Sequence changes in a minibinder against isopentenyl-diphosphate Delta-isomerase

The target was isopentenyl-diphosphate Delta-isomerase from Ochrophyta.

Target sequence: MTQEDMMMKDMLIRTGNDDSIVGPASKFEAHTFSDETPRGAVHRAFSVFLFNSNNEMLITKRASTKITFPNVWTNACCSHPLYSQTPEEVDQNSPQDIASRSGKIESSGAKHAAIRKLDHELGVVPGSVPHSSFRFLTRFHYWASDTVTYGAEAPWGEHEIDYILFSRQQGDVPLTLNPEEVGEVMWVDQAKLRSMFEEKDLLWSPWFQGIMKLKGWEFWDNLDAIIEGKSEGCKDTEIHYFDPPEEFFARYNK

Starting binder sequence: SEEEEEEKARDLIRLMKLVKAFREFADEFIRVAKKLGASEEDIKEVSETTNYEIRAMSKVVRRLAR

In silico complex, binder last:
């Protein structure tokens, strides 16, 4: 399935800002920043942060052929749960849903979507990073237009309720990159990633920058506890909002 | 009709791909020009002109997308 086909056929989970489900939207509709919908449509997403036994994070560079945010470095996998998938990818997490479960956030659907997309993008066969290995940590609400590619009037971007999923593997995770999705990968420790953020020629996704600034370094500092702890009923029910990081746009302001 | 709306969306995607290709062309020109020793002033002029044209093209896409 081509990227154009996925843009037209994939049914994303459109939400309100509170993660209440509104209904389906095509990927094209949700990501179009038009004069009428200047920040597109809010929809559900997930971000996978994958670690090896040395606590190094997998980062990926998005393929140059991607329509949105090409050539940017980011976490292992960023994509969308969809309607009509088997196993089910739709979680119910409105404020009312969460209250009815004593504050527990569902993430089983997001984890199923993560497995599907890790396979599609990185060739991680199902079972190599099993559903039970994911730790749901929190949700972010963010938006960003792809001004690096399309300039100040960029008609394309992301506007998401993003479920953060951590996993650490004890052995090698064989990767077979899909060249239409991923151009490059690297395992990095914290010092290496900090050094790379200082490199002037590297481009970073706005969501990766925002997530790392707000929570990601803290989560990484506590990785052992997160991975070894019981993940049932995540206690952080807040949706953490951020605007596009200024660092993402610095290239155009020179 | 739904078929007409899908074809319009696919044409909008074609326009976006053209904007992206223009950006890629300009970035490669700038990269090679820098390697050959082009002045910062000349590179800035090409970059600013490129950004202006990209903004104009992207604005057309935004208007057509409604």

All structures and outcomes were predicted by computation, and none was measured experimentally.

Trial 1. Predicted engagement of the target by the E45K variant remained essentially unchanged. Position 45, in the binder's second helix, made no steady target contact as glutamate or lysine, which probably explained why the charge reversal was tolerated. The starting design remained the running best.

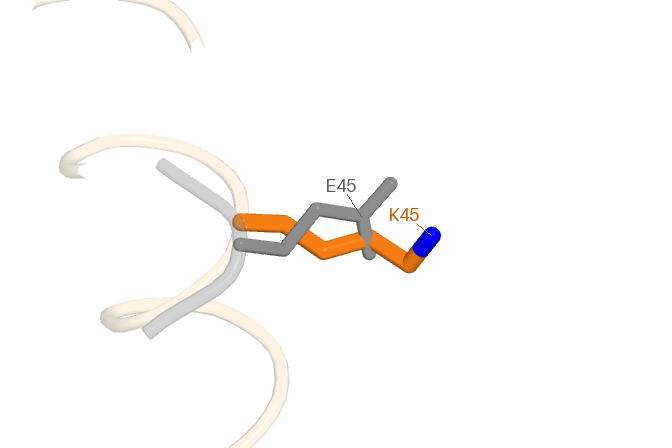
E45K, with no target residue near enough to draw; close-ups show old side chains in gray, new ones in orange and target residues in blue. In every panel, a dashed line is a polar contact in that particular model; some don't hold up in repeat predictions, and the text doesn't count them.

Trial 2. The M16L variant was predicted to bind more tightly than the running best. Leucine, in the first helix, preserved methionine's contacts with target Y150, P155 and W156, while binder I13 gained contact with target M7 and binder S58 with target P155. The shorter, less flexible side chain may have fitted this hydrophobic patch more closely. M16L was carried forward.

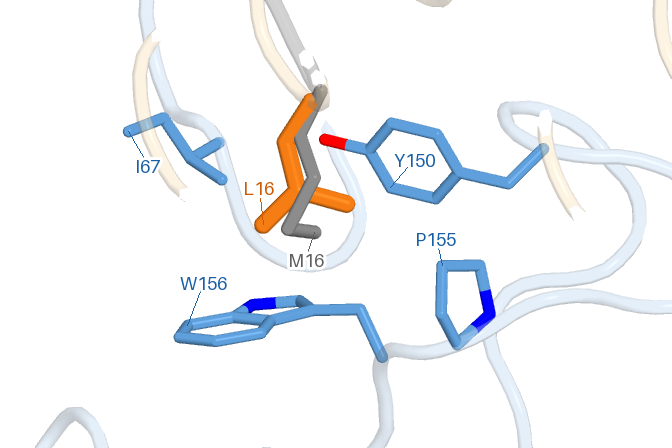
M16L beside target I67, Y150, P155 and W156.

Trial 3. Grafting K20V onto the running best left its modelled grip about the same. The first-helix lysine had hydrogen-bonded to the backbone of target S64 and touched P70 and T149; valine instead lay against target I67, P70 and Y150. New nonpolar contact may have offset the lost bond. The change was not kept.

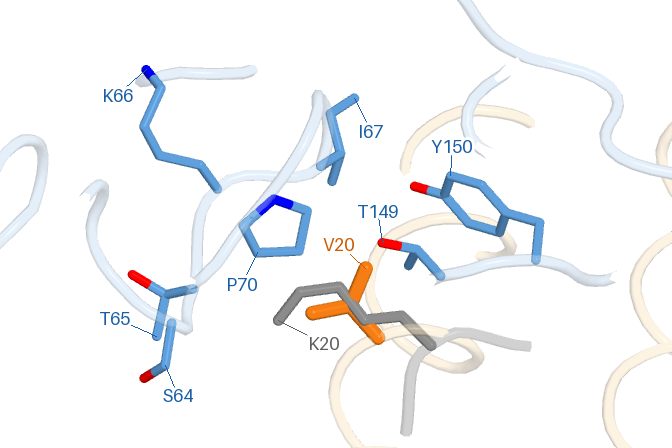
K20V among target S64, I67, P70, T149 and Y150.

Trial 4. The V19I variant was computed to bind about as well as the running best. Both side chains reached from the first helix to target Y150. The extra carbon brought no evident benefit, although binder L16 gained contact with target I67, and valine was retained.

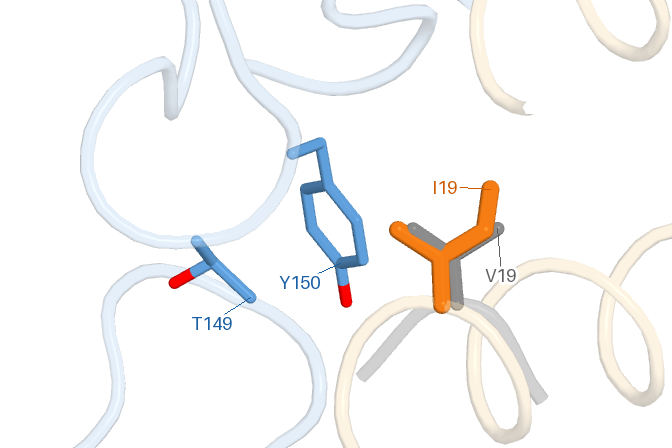
V19I beside target T149 and Y150.

Trial 5. Variant R10Q/R23Q/D27L/R62P behaved in the predictions as a severely compromised binder. It could not be placed reliably on the target and was discarded. Previously, binder R10 and D27 had formed salt bridges with target D5 and R251, respectively, binder R23 had hydrogen-bonded to the backbone of target V148, and binder R62 had paired with target D35 and E153. Losing these polar links, or disrupting the second helix with proline, could have been responsible.

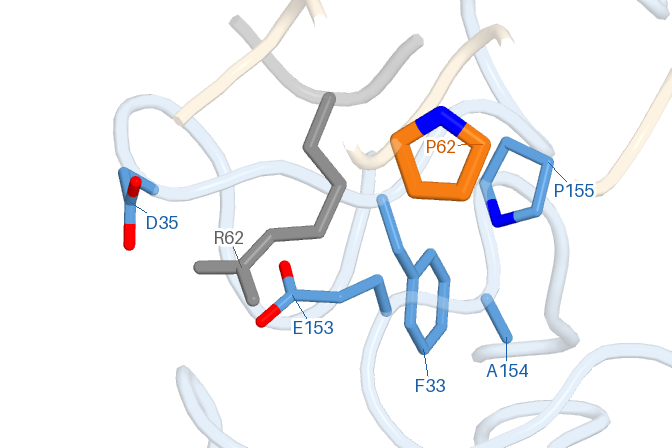
R62P with target F33, D35, E153, A154 and P155.

Trial 6. Following F25A/R55N/K59R, the complex showed little difference in predicted binding. Binder position 25 had no steady target contact before or after. In the second helix, R55N traded a salt bridge with target E153 for a hydrogen bond to the backbone of target A152, perhaps an even exchange, while R59 lay against E153 as lysine had. The set was not adopted.

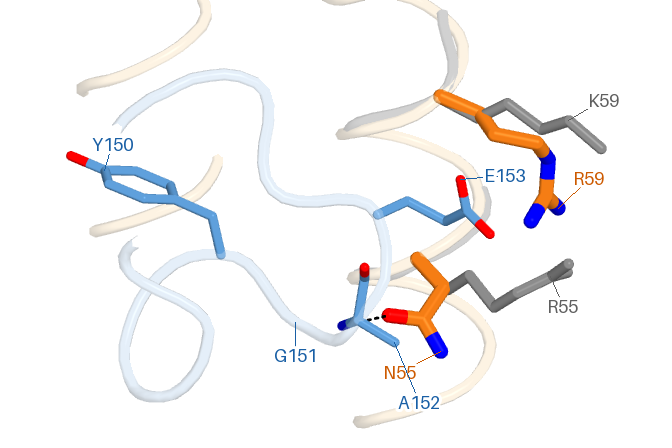
R55N and K59R beside target Y150, G151, A152 and E153.

Trial 7. Predicted engagement of the target by the K20Y variant waned sharply. Tyrosine kept the hydrogen bond to the backbone of target S64 and the contacts with P70 and T149, and added a hydrogen bond to target N71. The contacts therefore did not explain the loss, though the bulky ring may have been awkward to accommodate against this loop. The change was rejected.

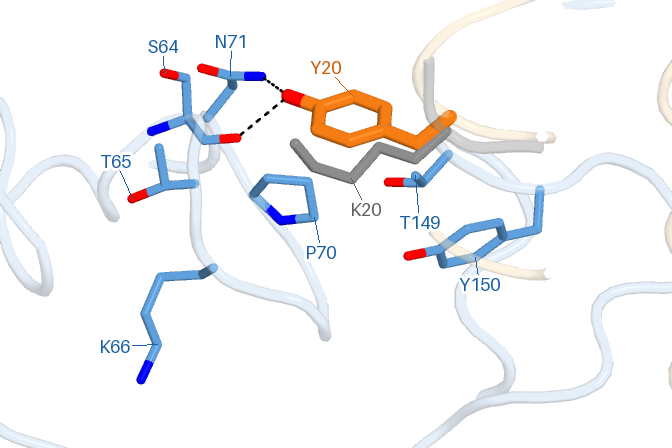
K20Y among target S64, P70, N71, T149 and Y150.

Trial 8. The K59R variant was expected to bind about as tightly as the running best. Arginine stayed against target E153 and formed salt bridges with it and with target D35. Although the charges matched, such pairs can yield little when they compete with water. Lysine was retained.

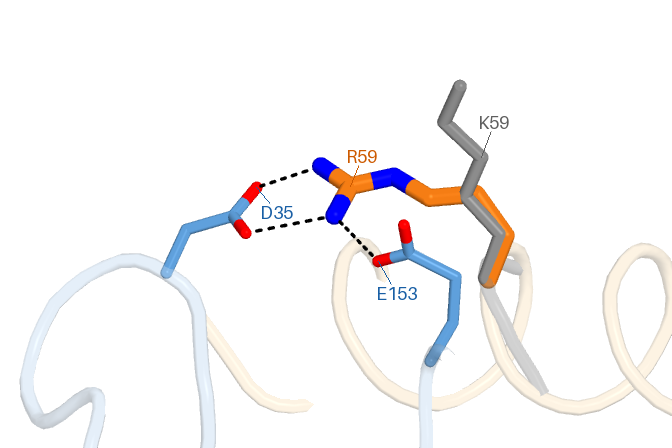
K59R with target D35 and E153.

Trial 9. Introducing N51D into the running best left its predicted grip essentially unaltered. The second-helix asparagine had touched target Y252, whereas aspartate had no steady partner, suggesting that this contact contributed little. The change was not kept.

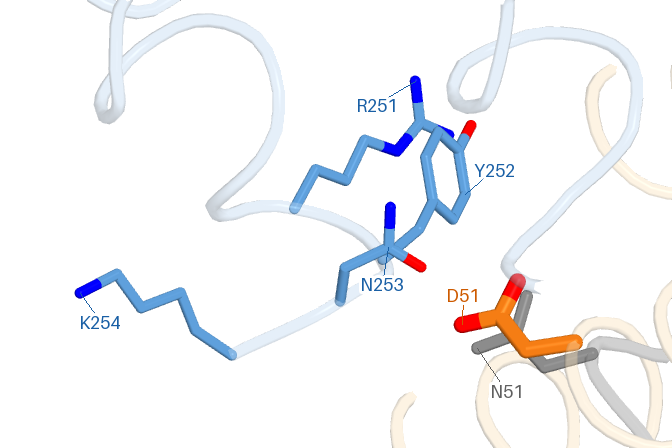
N51D near target R251, Y252, N253 and K254.

Trial 10. The K20V/E24N/Y52E/R55N variant was predicted to bind the target better. In the binder's first helix, E24 had only grazed target S64, whereas N24 hydrogen-bonded to its backbone and to target N71. Binder V20 again met target I67, P70 and Y150, binder N55 bonded to the backbone of target A152, and position 52 stayed out of steady contact. Since K20V had been neutral alone and R55N within a set, the amide at 24, able to both donate and accept hydrogen bonds, was a plausible contributor, but it was not isolated. All four changes were carried forward.

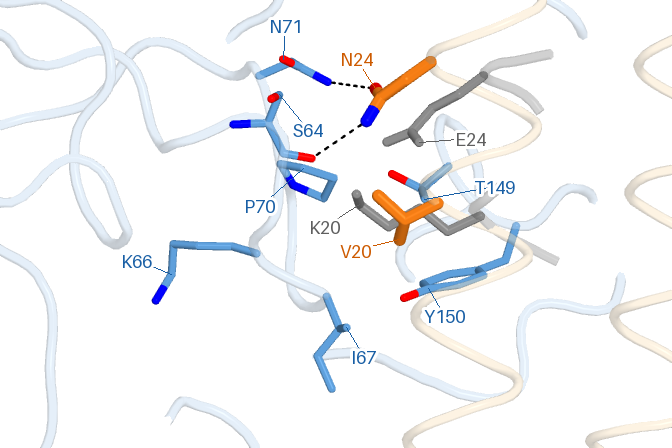
K20V and E24N with target S64, I67, P70, N71 and Y150.

Trial 11. Variant L16M/V19I/N24M/N55R was modelled as a much weaker binder than the running best. Binder M24 touched target S64 and T65 but lacked asparagine's two hydrogen bonds, and binder R55 only brushed the target, losing the bond to A152. Binder M16 and I19 both still met target Y150. Lost hydrogen bonds and reversal of the favorable M16L change may each have contributed. The set was rejected.

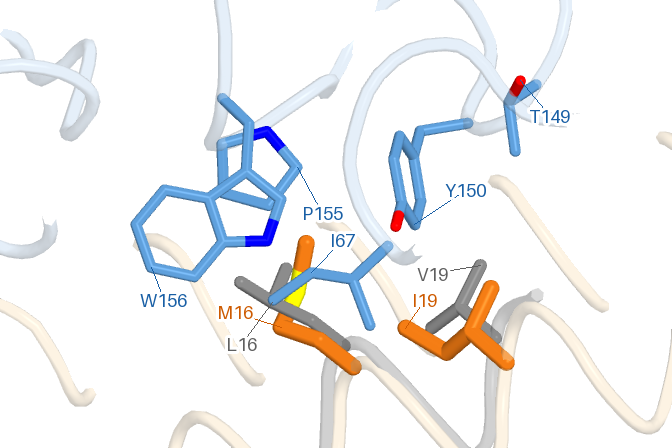
L16M and V19I beside target I67, Y150, P155 and W156.

Trial 12. Following K17A/L36A/K59R, the complex showed improved predicted binding. In the first helix, A17 nearly lost lysine's contact with target I67, and position 36 had no steady target partner either way. Binder R59 remained against target E153. Nearby, binder R62 gained contacts with target E153 and P155 and a hydrogen bond to Y252, while losing one to the A154 backbone. This rearrangement may have helped, but no single change could be credited, and K59R alone had earlier been neutral. The variant became the running best.

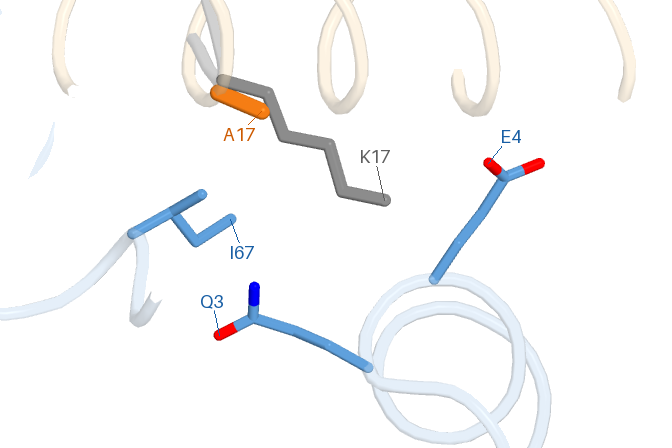
K17A near target Q3, E4 and I67.

Trial 13. Computed engagement of the target by the L12M/N24Q/R62I variant weakened. Binder M12 preserved the contact with target F28, while the longer Q24 bonded to target S64 but no longer to N71. Binder I62 still touched target E153, P155 and Y252, but lost arginine's salt bridge with D35 and hydrogen bonds to F33 and Y252. The polar losses at either site offered a likely explanation, and the set was dropped.

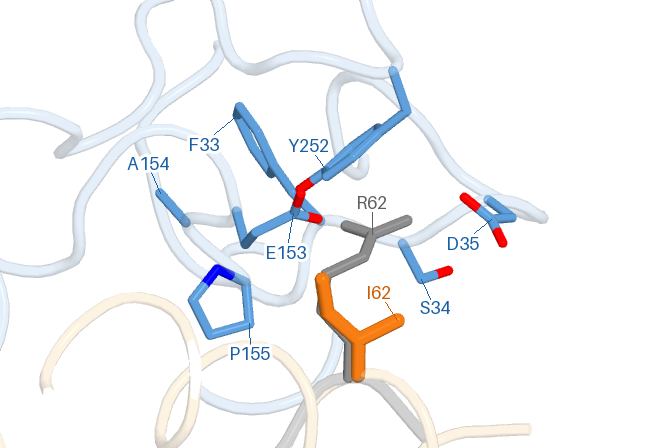
R62I among target F33, D35, E153, P155 and Y252.

Trial 14. The L16A variant was predicted to bind less tightly than the running best. Alanine still touched target Y150 and W156 but no longer reached I67. A methyl group probably left this hydrophobic site underfilled, and leucine was retained.

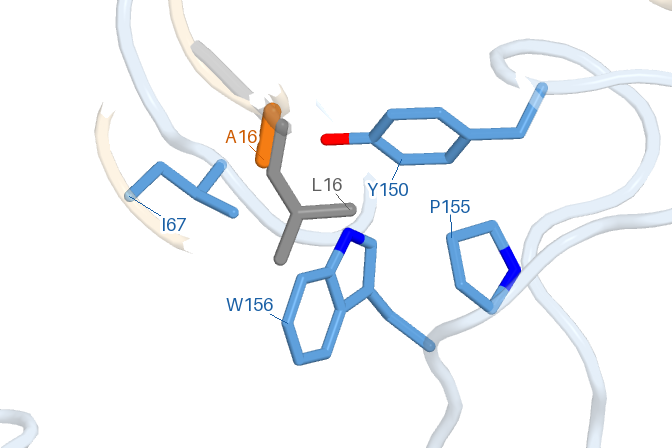
L16A beside target I67, Y150, P155 and W156.

Trial 15. Grafting A9L/R14K/R23F onto the running best greatly loosened its predicted grip. No dependable bound arrangement emerged for these first-helix changes. Binder A9 had sat against target M8 and F28, where leucine may have been too large, and binder R14 had paired with target E4. Phenylalanine could not reproduce the side-chain hydrogen bonds from binder R23 to the backbone of target V148 and T149. These possible causes were not separated, and the set was rejected.

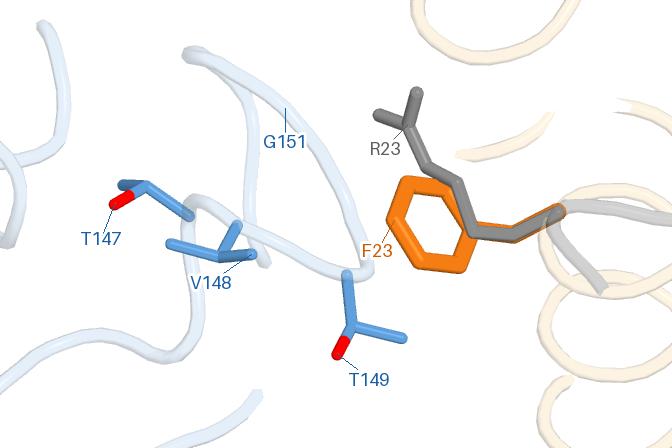
R23F, with the variant laid onto the earlier design's pose, near target T147, V148, T149 and G151.

Trial 16. The V19A/R23K/R59N variant was expected to bind about as well as the running best. Binder A19 still met target Y150, and binder N59 still met target E153. Binder K23 only skimmed target V148 and T149, so arginine's hydrogen bonds there appeared dispensable, at least in this combination. The running best was retained.

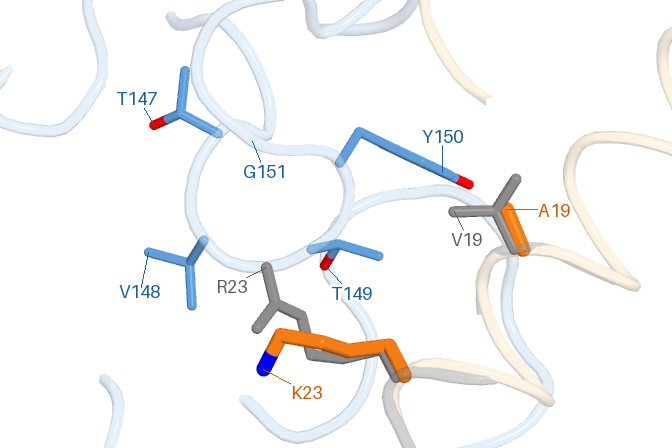
R23K and V19A beside target V148, T149 and Y150.

Trial 17. Variant E5P/L16P/T49S behaved computationally as a far poorer binder. Binder positions 5 and 49 made no steady target contact in either form. Binder P16 kept target Y150 and W156, but both it and binder V20 lost target I67, and binder A9 lost target F28. Proline lacks the backbone hydrogen that helical bonding requires, so the two prolines may have distorted the first helix. The set was discarded.

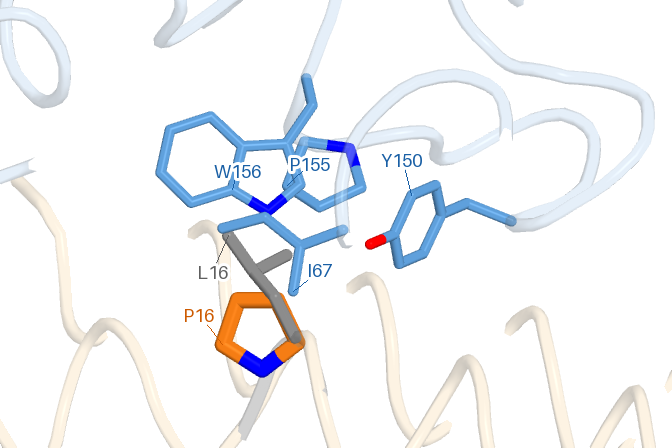
L16P beside target I67, Y150, P155 and W156.

The best design overall came from trial 12. It carried M16L/K17A/K20V/E24N/L36A/Y52E/R55N/K59R, had a confidently modelled interface and was predicted to bind far better than the starting design.

Final binder sequence: SEEEEEEKARDLIRLLALVVAFRNFADEFIRVAKKAGASEEDIKEVSETTNEEINAMSRVVRRLAR

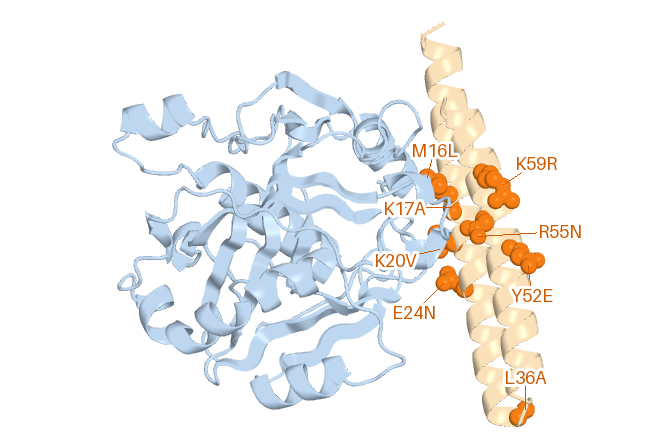
The whole final complex, with the target in pale blue, the binder in pale orange and side chains that differ from the start as orange spheres.

For this target, the predictions favored a nonpolar center of moderately sized side chains bordered by polar contacts. The clearest preference was at binder position 16, where leucine, against target I67, Y150 and W156, outperformed both methionine and alanine. Binder V19, V20 and I54 extended this surface around target Y150, while binder A9, L12 and I13 covered target F28. At the edges, the favored designs placed asparagine at 24 to bond with target S64 and N71, asparagine at 55 for the backbone of target A152, and arginine at 62 for target F33, D35 and Y252, although these preferences rested on combined changes. Binder R10 and R14 supplied positive charge opposite target E4 and D5.

Binder positions 19, 45, 51 and 59 appeared tolerant of substitution, and position 20 accepted lysine or valine. The predictions disfavored tyrosine at 20, despite its added hydrogen bond. They also disfavored combinations that put proline in a helix or replaced the polar side chains at 23, 24 or 62 with nonpolar ones.